Mutating an antibody Fv against ThiS

The target is the thiamine biosynthesis protein ThiS from Clostridia, possibly a single domain of it.

Target sequence: MITVNGREIDYNTGMTVIDALKAAGESADAMTLVVVDGKLLPCGQPYMEPLADGARIKLLPIISGG

Starting Fv, with its heavy chain (HC) and light chain (LC) each numbered sequentially: VH: EVQLVESGGGLVQPGGSLRLSCAASGFTLSDNLISWVRQAPGKGPEWVANIHESVGFIHYVDSVKGRFTISRDNAKNSLYLQMNSLRAEDTAVYYCARFDLMRTALDYWGQGTLVTVSS VL: DIQMTQSPSSLSASVGDRVTVTCRASEFIDKYLNWYQQKPGKAPKVLIYAASTLQSGVPSRFSGSGSGTDFTLTISSLQPEDFATYYCQQSYTLRLTFGQGTKLEIK

Computed backbone of the complex, before any changes:
Amino acid sequence: MITVNGREIDYNTGMTVIDALKAAGESADAMTLVVVDGKLLPCGQPYMEPLADGARIKLLPIISGG
Amino acid sequence: EVQLVESGGGLVQPGGSLRLSCAASGFTLSDNLISWVRQAPGKGPEWVANIHESVGFIHYVDSVKGRFTISRDNAKNSLYLQMNSLRAEDTAVYYCARFDLMRTALDYWGQGTLVTVSS
Amino acid sequence: DIQMTQSPSSLSASVGDRVTVTCRASEFIDKYLNWYQQKPGKAPKVLIYAASTLQSGVPSRFSGSGSGTDFTLTISSLQPEDFATYYCQQSYTLRLTFGQGTKLEIK
Repeated sequence: MITVNGREIDYNTGMTVIDALKAAGESADAMTLVVVDGKLLPCGQPYMEPLADGARIKLLPIISGG
Repeated sequence: EVQLVESGGGLVQPGGSLRLSCAASGFTLSDNLISWVRQAPGKGPEWVANIHESVGFIHYVDSVKGRFTISRDNAKNSLYLQMNSLRAEDTAVYYCARFDLMRTALDYWGQGTLVTVSS
Repeated sequence: DIQMTQSPSSLSASVGDRVTVTCRASEFIDKYLNWYQQKPGKAPKVLIYAASTLQSGVPSRFSGSGSGTDFTLTISSLQPEDFATYYCQQSYTLRLTFGQGTKLEIK
């Protein structure tokens, strides 16, 4: 299982952060920070690193949505 | 043990400058999201700035943009808040605090350093 | 920015009383609401995060509830060390904002 903001998503080997966000119905833009297992990912870069099973993803908006 | 210590506060005239320091022990500042938060006498806290050095994230509250700048000394595990063009309304106790990215809360705070801007 | 409004601004209570403090956000913040306790001359200390989760080491007499825009901090039986000022704070966005505070005084 992967979680995205607490929502459980099925884990598949080789799954990336982008895959997990899509499965959760989420996306991250330049105004949103992405945290994986307590580590902040670089802004504006493709998230190409495969996830480990049990990874916890949190999205942190910089500003409130319109 | 996680600790944060602020220093550099003092009395300064309007238009003056001060540099505050935030020194950390028990964790690496550059790998963590750090918030500067200030509290005017008798008022609630006000967020001032966030920094996460390793990813190059720095963000200021609008009222201090162009006047306050964060810098670092990684060898000393320290951050600095350079405050220029100080105004009376900048008078406050200034804290540095760690923002826990998973709990989304300020879990460790320093003791604060007092800045007084007065003629 | 998201404004946080606390009620009441102050209250007087006796040891053993049950007290409730409310916090309202100007827009939806889900459960991204924290509660802090601050004693004179000290930094704020986080009590509750994610609206209802107690920080480690916080006594179980403290509890939090709510989601969306309306939140409540409850102290079930006041102790002498609980007389302090309490702040709510949203972390729905990284432009963090705090309530104006609730000062809890001894009657």

Nothing here has been measured in a laboratory: every structure is computed, and each effect is judged from the predicted interface.

1. We begin with LC Leu94Phe, and predicted affinity falls. In the starting design, this CDR-L3 leucine rests against the target's Leu33 and Leu60, while its backbone forms a hydrogen bond with that of target Pro61. With phenylalanine, the calculation cannot place the antibody reliably, so we have no new contacts to inspect. Both residues are hydrophobic, which suggests a problem of shape: a broad, rigid ring may not fit where a branched chain does. The starting sequence remains our working design.

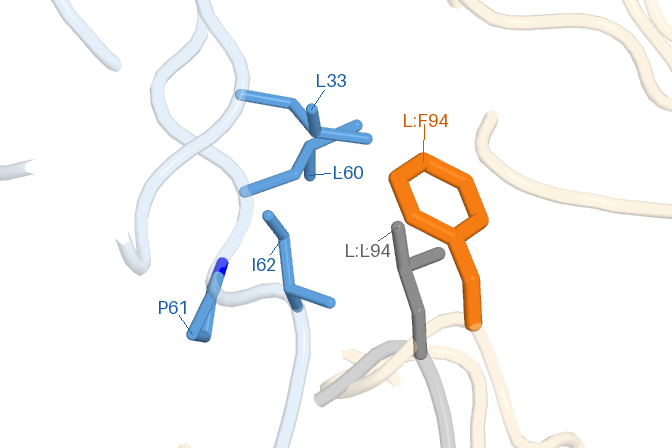
LC Leu94Phe is shown near target Leu33, Leu60, Pro61 and Ile62, with the old side chain in gray, the new one in orange and the target's residues in blue. Here and below, any dashes link polar atoms that lie close in one sampled model; the text counts only contacts that most of the models share.

2. HC Leu101Ile, in CDR-H3, is disfavored by the calculation. The leucine makes a hydrophobic contact with Val35 on a strand of the target, whereas the isoleucine design yields no dependable binding geometry. These side chains are isomers, but isoleucine branches right beside the backbone. That may alter either its reach toward the valine or the shape of the loop. We keep leucine.

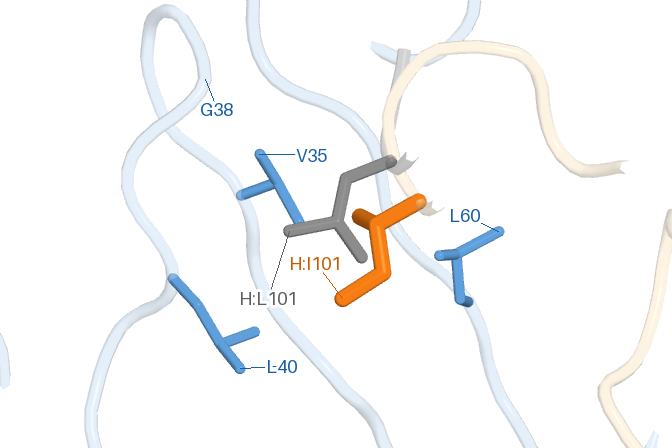
HC Leu101Ile is shown with target Val35, Gly38, Leu40 and Leu60.

3. With HC Val55Leu, predicted affinity decreases sharply. The valine belongs to CDR-H2 and nestles against Leu40 and Pro42 in a target loop. Leucine adds only one carbon, yet the placement of the whole complex becomes uncertain. A reasonable inference is that this nonpolar patch suits a short side chain and leaves little room for a longer one. Valine stays.

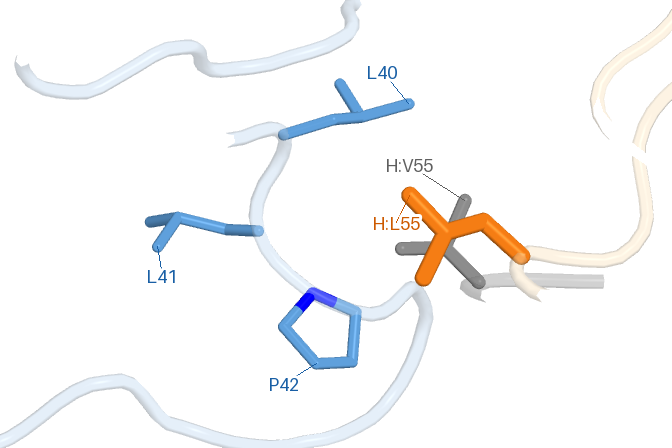
HC Val55Leu is shown beside target Leu40, Leu41 and Pro42.

4. Back in CDR-L3, LC Arg95Trp is predicted to be harmful. The arginine lies along the target's C-terminal stretch, touching Ile63 and making a backbone-to-backbone hydrogen bond with Ile62. Tryptophan might seem a natural partner for those isoleucines, but it gives no trustworthy model of the complex. Perhaps its stiff ring system cannot bend aside as arginine can, making it harder for the backbones to meet. We drop the mutation.

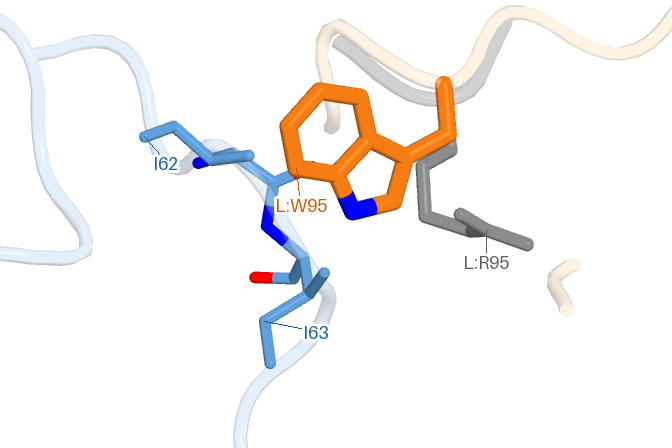
LC Arg95Trp, laid onto the earlier design's pose, is shown with target Ile62 and Ile63.

5. The next design combines LC Tyr92Phe, Thr93Ser and Arg95Tyr, and it is inferior by the score. In the working design, LC Tyr92 only grazes target Pro61, LC Thr93 leans on target Ile63 and Ser64, and LC Arg95 holds the contacts we just saw. After the mutations, no binding arrangement emerges with confidence. Another aromatic ring at position 95 is a plausible culprit, but we cannot separate it from its companions. None is carried forward.

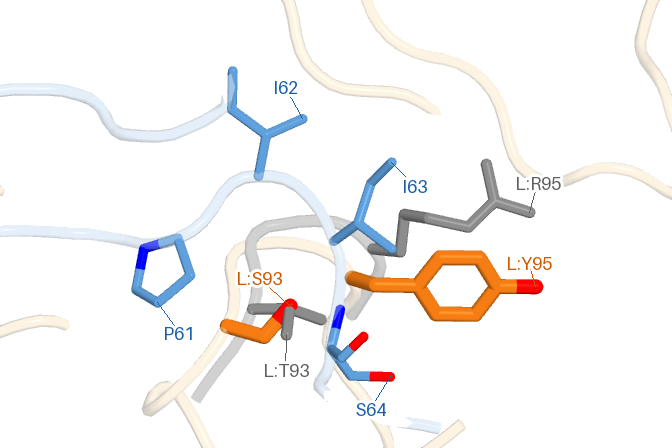
LC Thr93Ser and Arg95Tyr are shown along target Pro61, Ile62, Ile63 and Ser64.

6. Now we make HC Ala105Ser, and predicted affinity rises. Neither alanine nor serine at this CDR-H3 position has a lasting contact with the target. The differences appear elsewhere: HC Met102 comes to rest against target Lys58, and LC Ile2, in the framework, loses its contact with target Ser64. The added hydroxyl may shift how the loop sits, though the contacts do not establish a mechanism. This becomes the working design.

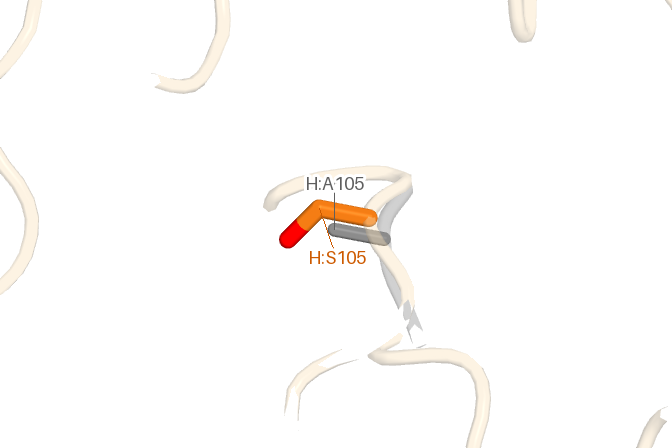
HC Ala105Ser is shown, with no target residue close enough to be drawn.

7. For LC Tyr92Asp, predicted affinity falls. Tyrosine and aspartate alike merely brush target Pro61. Around target Lys58, however, partners change: LC Tyr32 gains a hydrogen bond and a close contact with the lysine, while a hydrogen bond to it from the backbone of HC Met102 disappears. The exchange may be a poor one, although these contacts alone do not explain the result. A new hydrogen bond need not mean a higher predicted affinity. The working design keeps its tyrosine.

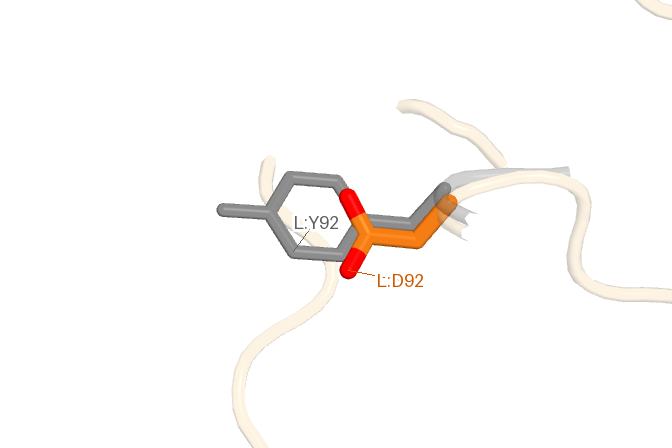
LC Tyr92Asp is shown, with no target residue near enough to appear.

8. The calculation disfavors HC Phe57Tyr. This CDR-H2 ring lies against the target's Leu33 and Ile62, and tyrosine keeps the same partners, so no lost contact accounts for the decline. One possibility is that the hydroxyl gives up some contact with water in these hydrocarbon surroundings and finds no hydrogen bond in return. We retain phenylalanine.

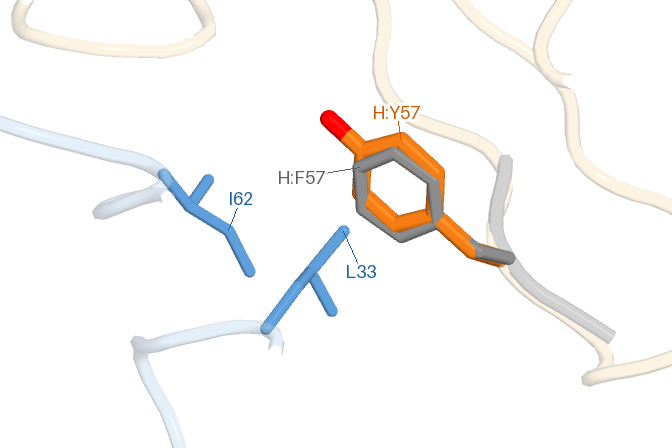
HC Phe57Tyr is shown with target Leu33 and Ile62.

9. LC Thr93Val is predicted to be harmless, leaving the score about where it was. Valine has nearly the shape of threonine, with a methyl in place of the hydroxyl. It preserves the contacts with target Ile63 and Ser64 and also reaches Pro61. Next door, LC Leu94 gains a backbone hydrogen bond with target Ile62, but the bond from the HC Met102 backbone to target Lys58 is lost. The hydroxyl at position 93 appears dispensable. With no clear gain, threonine stays.

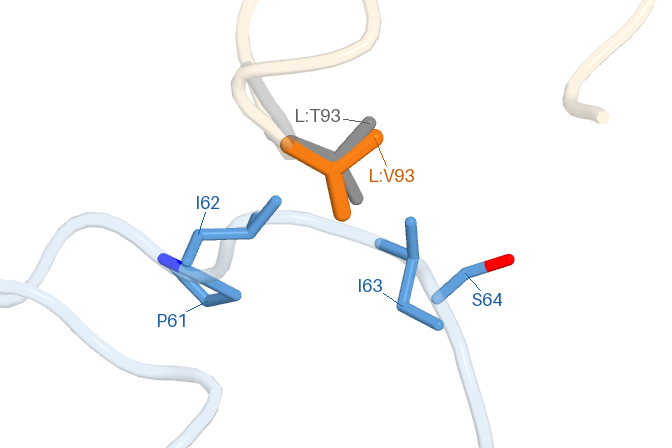
LC Thr93Val is shown against target Pro61, Ile62, Ile63 and Ser64.

10. We return to LC Arg95Trp, now in the presence of HC Ser105, and predicted affinity decreases steeply. Arginine still provides the backbone bond to target Ile62 and the contact with Ile63, and tryptophan again leaves the complex without a reliable geometry. Seeing this in both backgrounds strengthens the inference that a bulky ring is unwelcome here. The working design is unchanged.

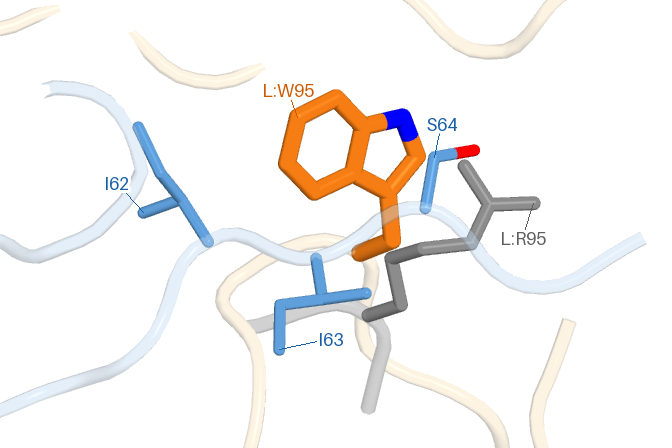
LC Arg95Trp is shown beside target Ile62, Ile63 and Ser64.

11. At the same position, LC Arg95Ser is favored by the calculation. Serine gives up arginine's contact with target Ile63, but it keeps the backbone pairing with Ile62 and adds a hydrogen bond from its side chain to that residue's backbone. LC Leu94 also gains a backbone bond with target Ile62, while LC Glu27 loses a hydrogen bond to target Ser64. A small polar residue seems to let CDR-L3 settle along the target's main chain, which may matter more than covering the isoleucine side chain. Serine joins the working design.

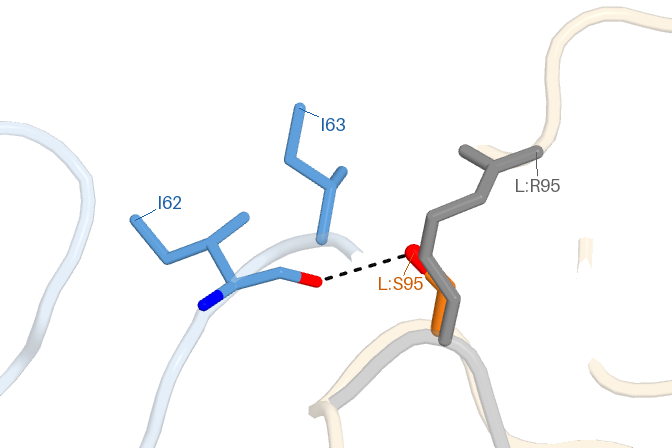
LC Arg95Ser is shown with target Ile62 and Ile63.

12. Here HC Glu53Ala comes together with LC Tyr32Asn and LC Tyr92Asp, and the design is superior by the score. HC position 53, in CDR-H2, has no persistent target contact before or after. In CDR-L1, Tyr32 lightly touches target Asn5 and Lys58, whereas asparagine skims only the lysine. LC position 92 stays at the fringe of target Pro61, and HC Met102 gains a hydrophobic contact with target Val35.

    Recall that LC Tyr92Asp on its own was disfavored in design 7, where LC Tyr32 moved in on the target's lysine. Shortening residue 32 might prevent that rearrangement, but the background has changed too, and no single mutation can take the credit. All three are carried forward.

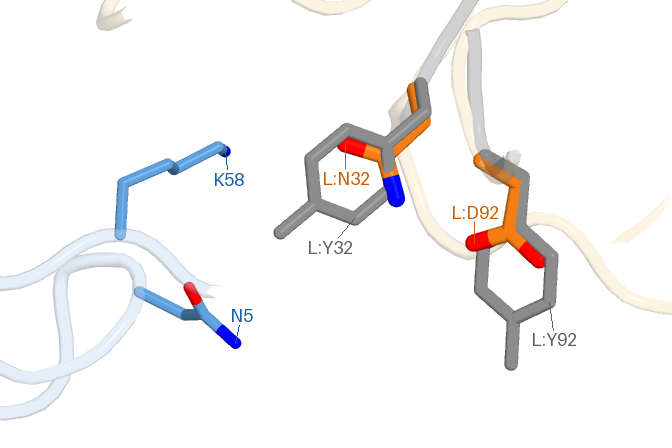
LC Tyr32Asn and Tyr92Asp are shown with target Asn5 and Lys58.

13. With LC Thr53Ser, predicted affinity holds steady. This CDR-L2 position makes no sustained contact with the target as either residue. Removing a methyl group away from the interface, while keeping the hydroxyl, apparently matters little. We leave the threonine in place.

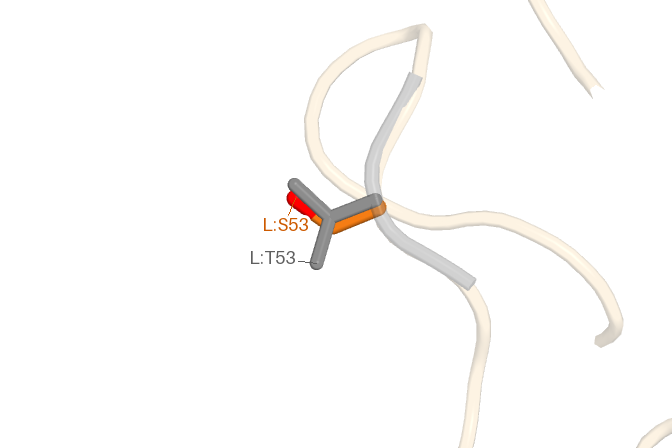
LC Thr53Ser is shown, with no target residue within drawing range.

14. HC Phe99Ser is predicted to be very harmful. This CDR-H3 phenylalanine has only a glancing contact with target Leu60, and serine has no consistent contact at all. So small a loss hardly explains so large an effect. Position 99 lies at the base of the loop, where a big hydrophobic ring may brace the residues that do meet the target. Phenylalanine is kept.

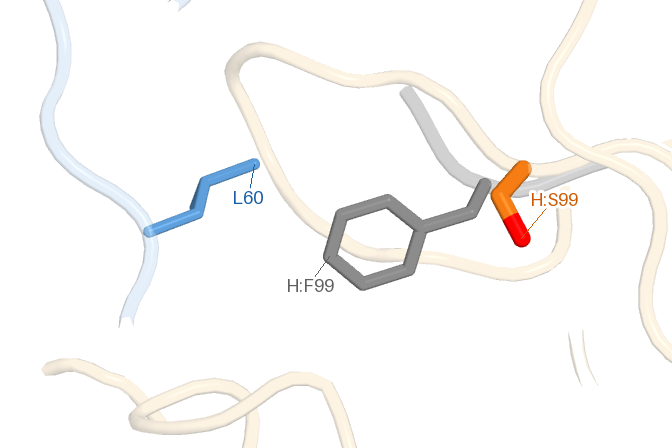
HC Phe99Ser is shown near target Leu60.

15. Combining LC Asp92Tyr, Thr93Ser and Ser95Asp leaves predicted affinity essentially unchanged. The restored tyrosine, like the aspartate, is only in light contact with target Pro61. LC Ser93 keeps threonine's contacts with target Pro61, Ile63 and Ser64 and adds a hydrogen bond to the Ser64 backbone. LC Asp95 preserves the backbone pairing with target Ile62 and touches Ile63, while the side-chain hydrogen bond moves from the backbone of Ile62 to that of Ser64. The loop seems to accept more than one arrangement of small polar groups, though gains and losses could be cancelling. We adopt none of these mutations.

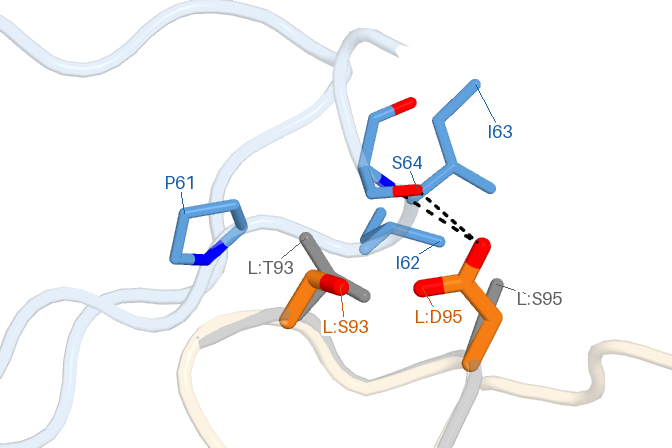
LC Thr93Ser and Ser95Asp are shown along target Pro61, Ile62, Ile63 and Ser64.

16. The calculation is indifferent to LC Glu27Pro. This CDR-L1 glutamate has had no hydrogen bond to target Ser64 since design 11 and now just skirts it, while proline makes no stable contact. The position appears peripheral enough to tolerate losing a charge and stiffening the backbone. Glutamate stays.

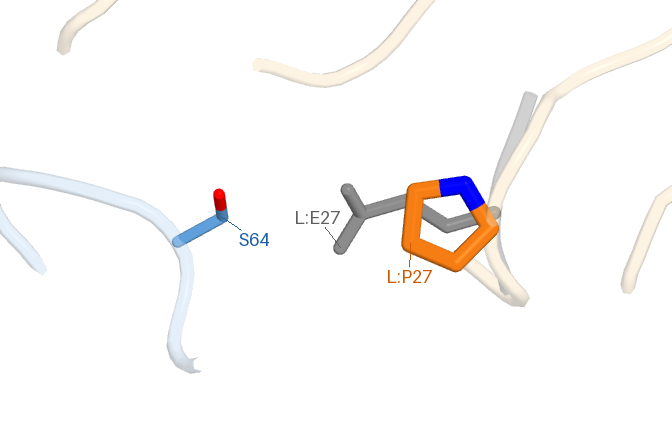
LC Glu27Pro is shown near target Ser64.

The best design overall is design 12, which carries HC Glu53Ala and Ala105Ser with LC Tyr32Asn, Tyr92Asp and Arg95Ser. Its predicted affinity is far above that of the starting design, although the modelled interface is only moderately confident.

Final sequence: VH: EVQLVESGGGLVQPGGSLRLSCAASGFTLSDNLISWVRQAPGKGPEWVANIHASVGFIHYVDSVKGRFTISRDNAKNSLYLQMNSLRAEDTAVYYCARFDLMRTSLDYWGQGTLVTVSS VL: DIQMTQSPSSLSASVGDRVTVTCRASEFIDKNLNWYQQKPGKAPKVLIYAASTLQSGVPSRFSGSGSGTDFTLTISSLQPEDFATYYCQQSDTLSLTFGQGTKLEIK

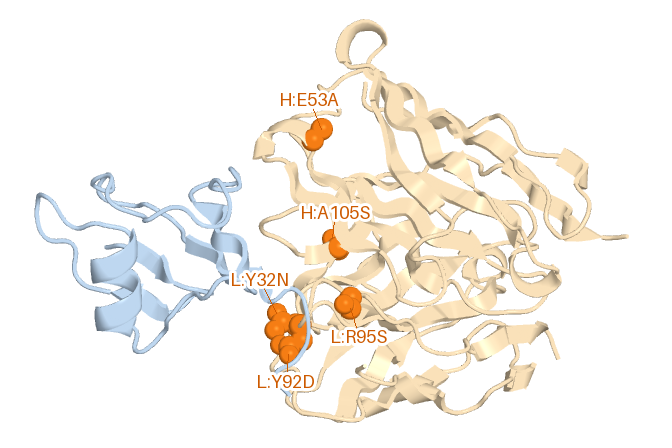
The whole final complex is shown with the target in pale blue, the binder in pale orange and the side chains that differ from the start as orange spheres.

So what does this target want? The predictions favor closely fitted hydrophobic side chains over its nonpolar surface. That means HC Val55 against target Leu40 and Pro42, HC Phe57 against Leu33 and Ile62, HC Leu101 against Val35, and LC Leu94 against Leu33, Leu60 and Ile62. HC Met102 spans target Val35, Gly38, Arg56 and Lys58, while HC His52 and His59 meet Leu40 and Ile62 respectively, though none of these three was mutated.

Along the target's C-terminal stretch, the predictions favor backbone hydrogen bonds from CDR-L3, with LC Leu94 pairing with Pro61 and Ile62, and LC position 95 with Ile62. A small polar residue suits position 95, serine having the clearest support, and LC position 93 accepts a compact side chain, polar or not. In CDR-H3, the predictions also favor HC Phe99 and Ser105, probably for indirect reasons.

The changes to avoid, by these calculations, are aromatic rings at LC 94 or 95, a longer chain at HC 55, a hydroxyl on the HC 57 ring, branching beside the backbone at HC 101, and loss of the ring at HC 99. Aspartate at LC 92 is disfavored when introduced alone, so it is best kept with the mutations that accompany it in the final design.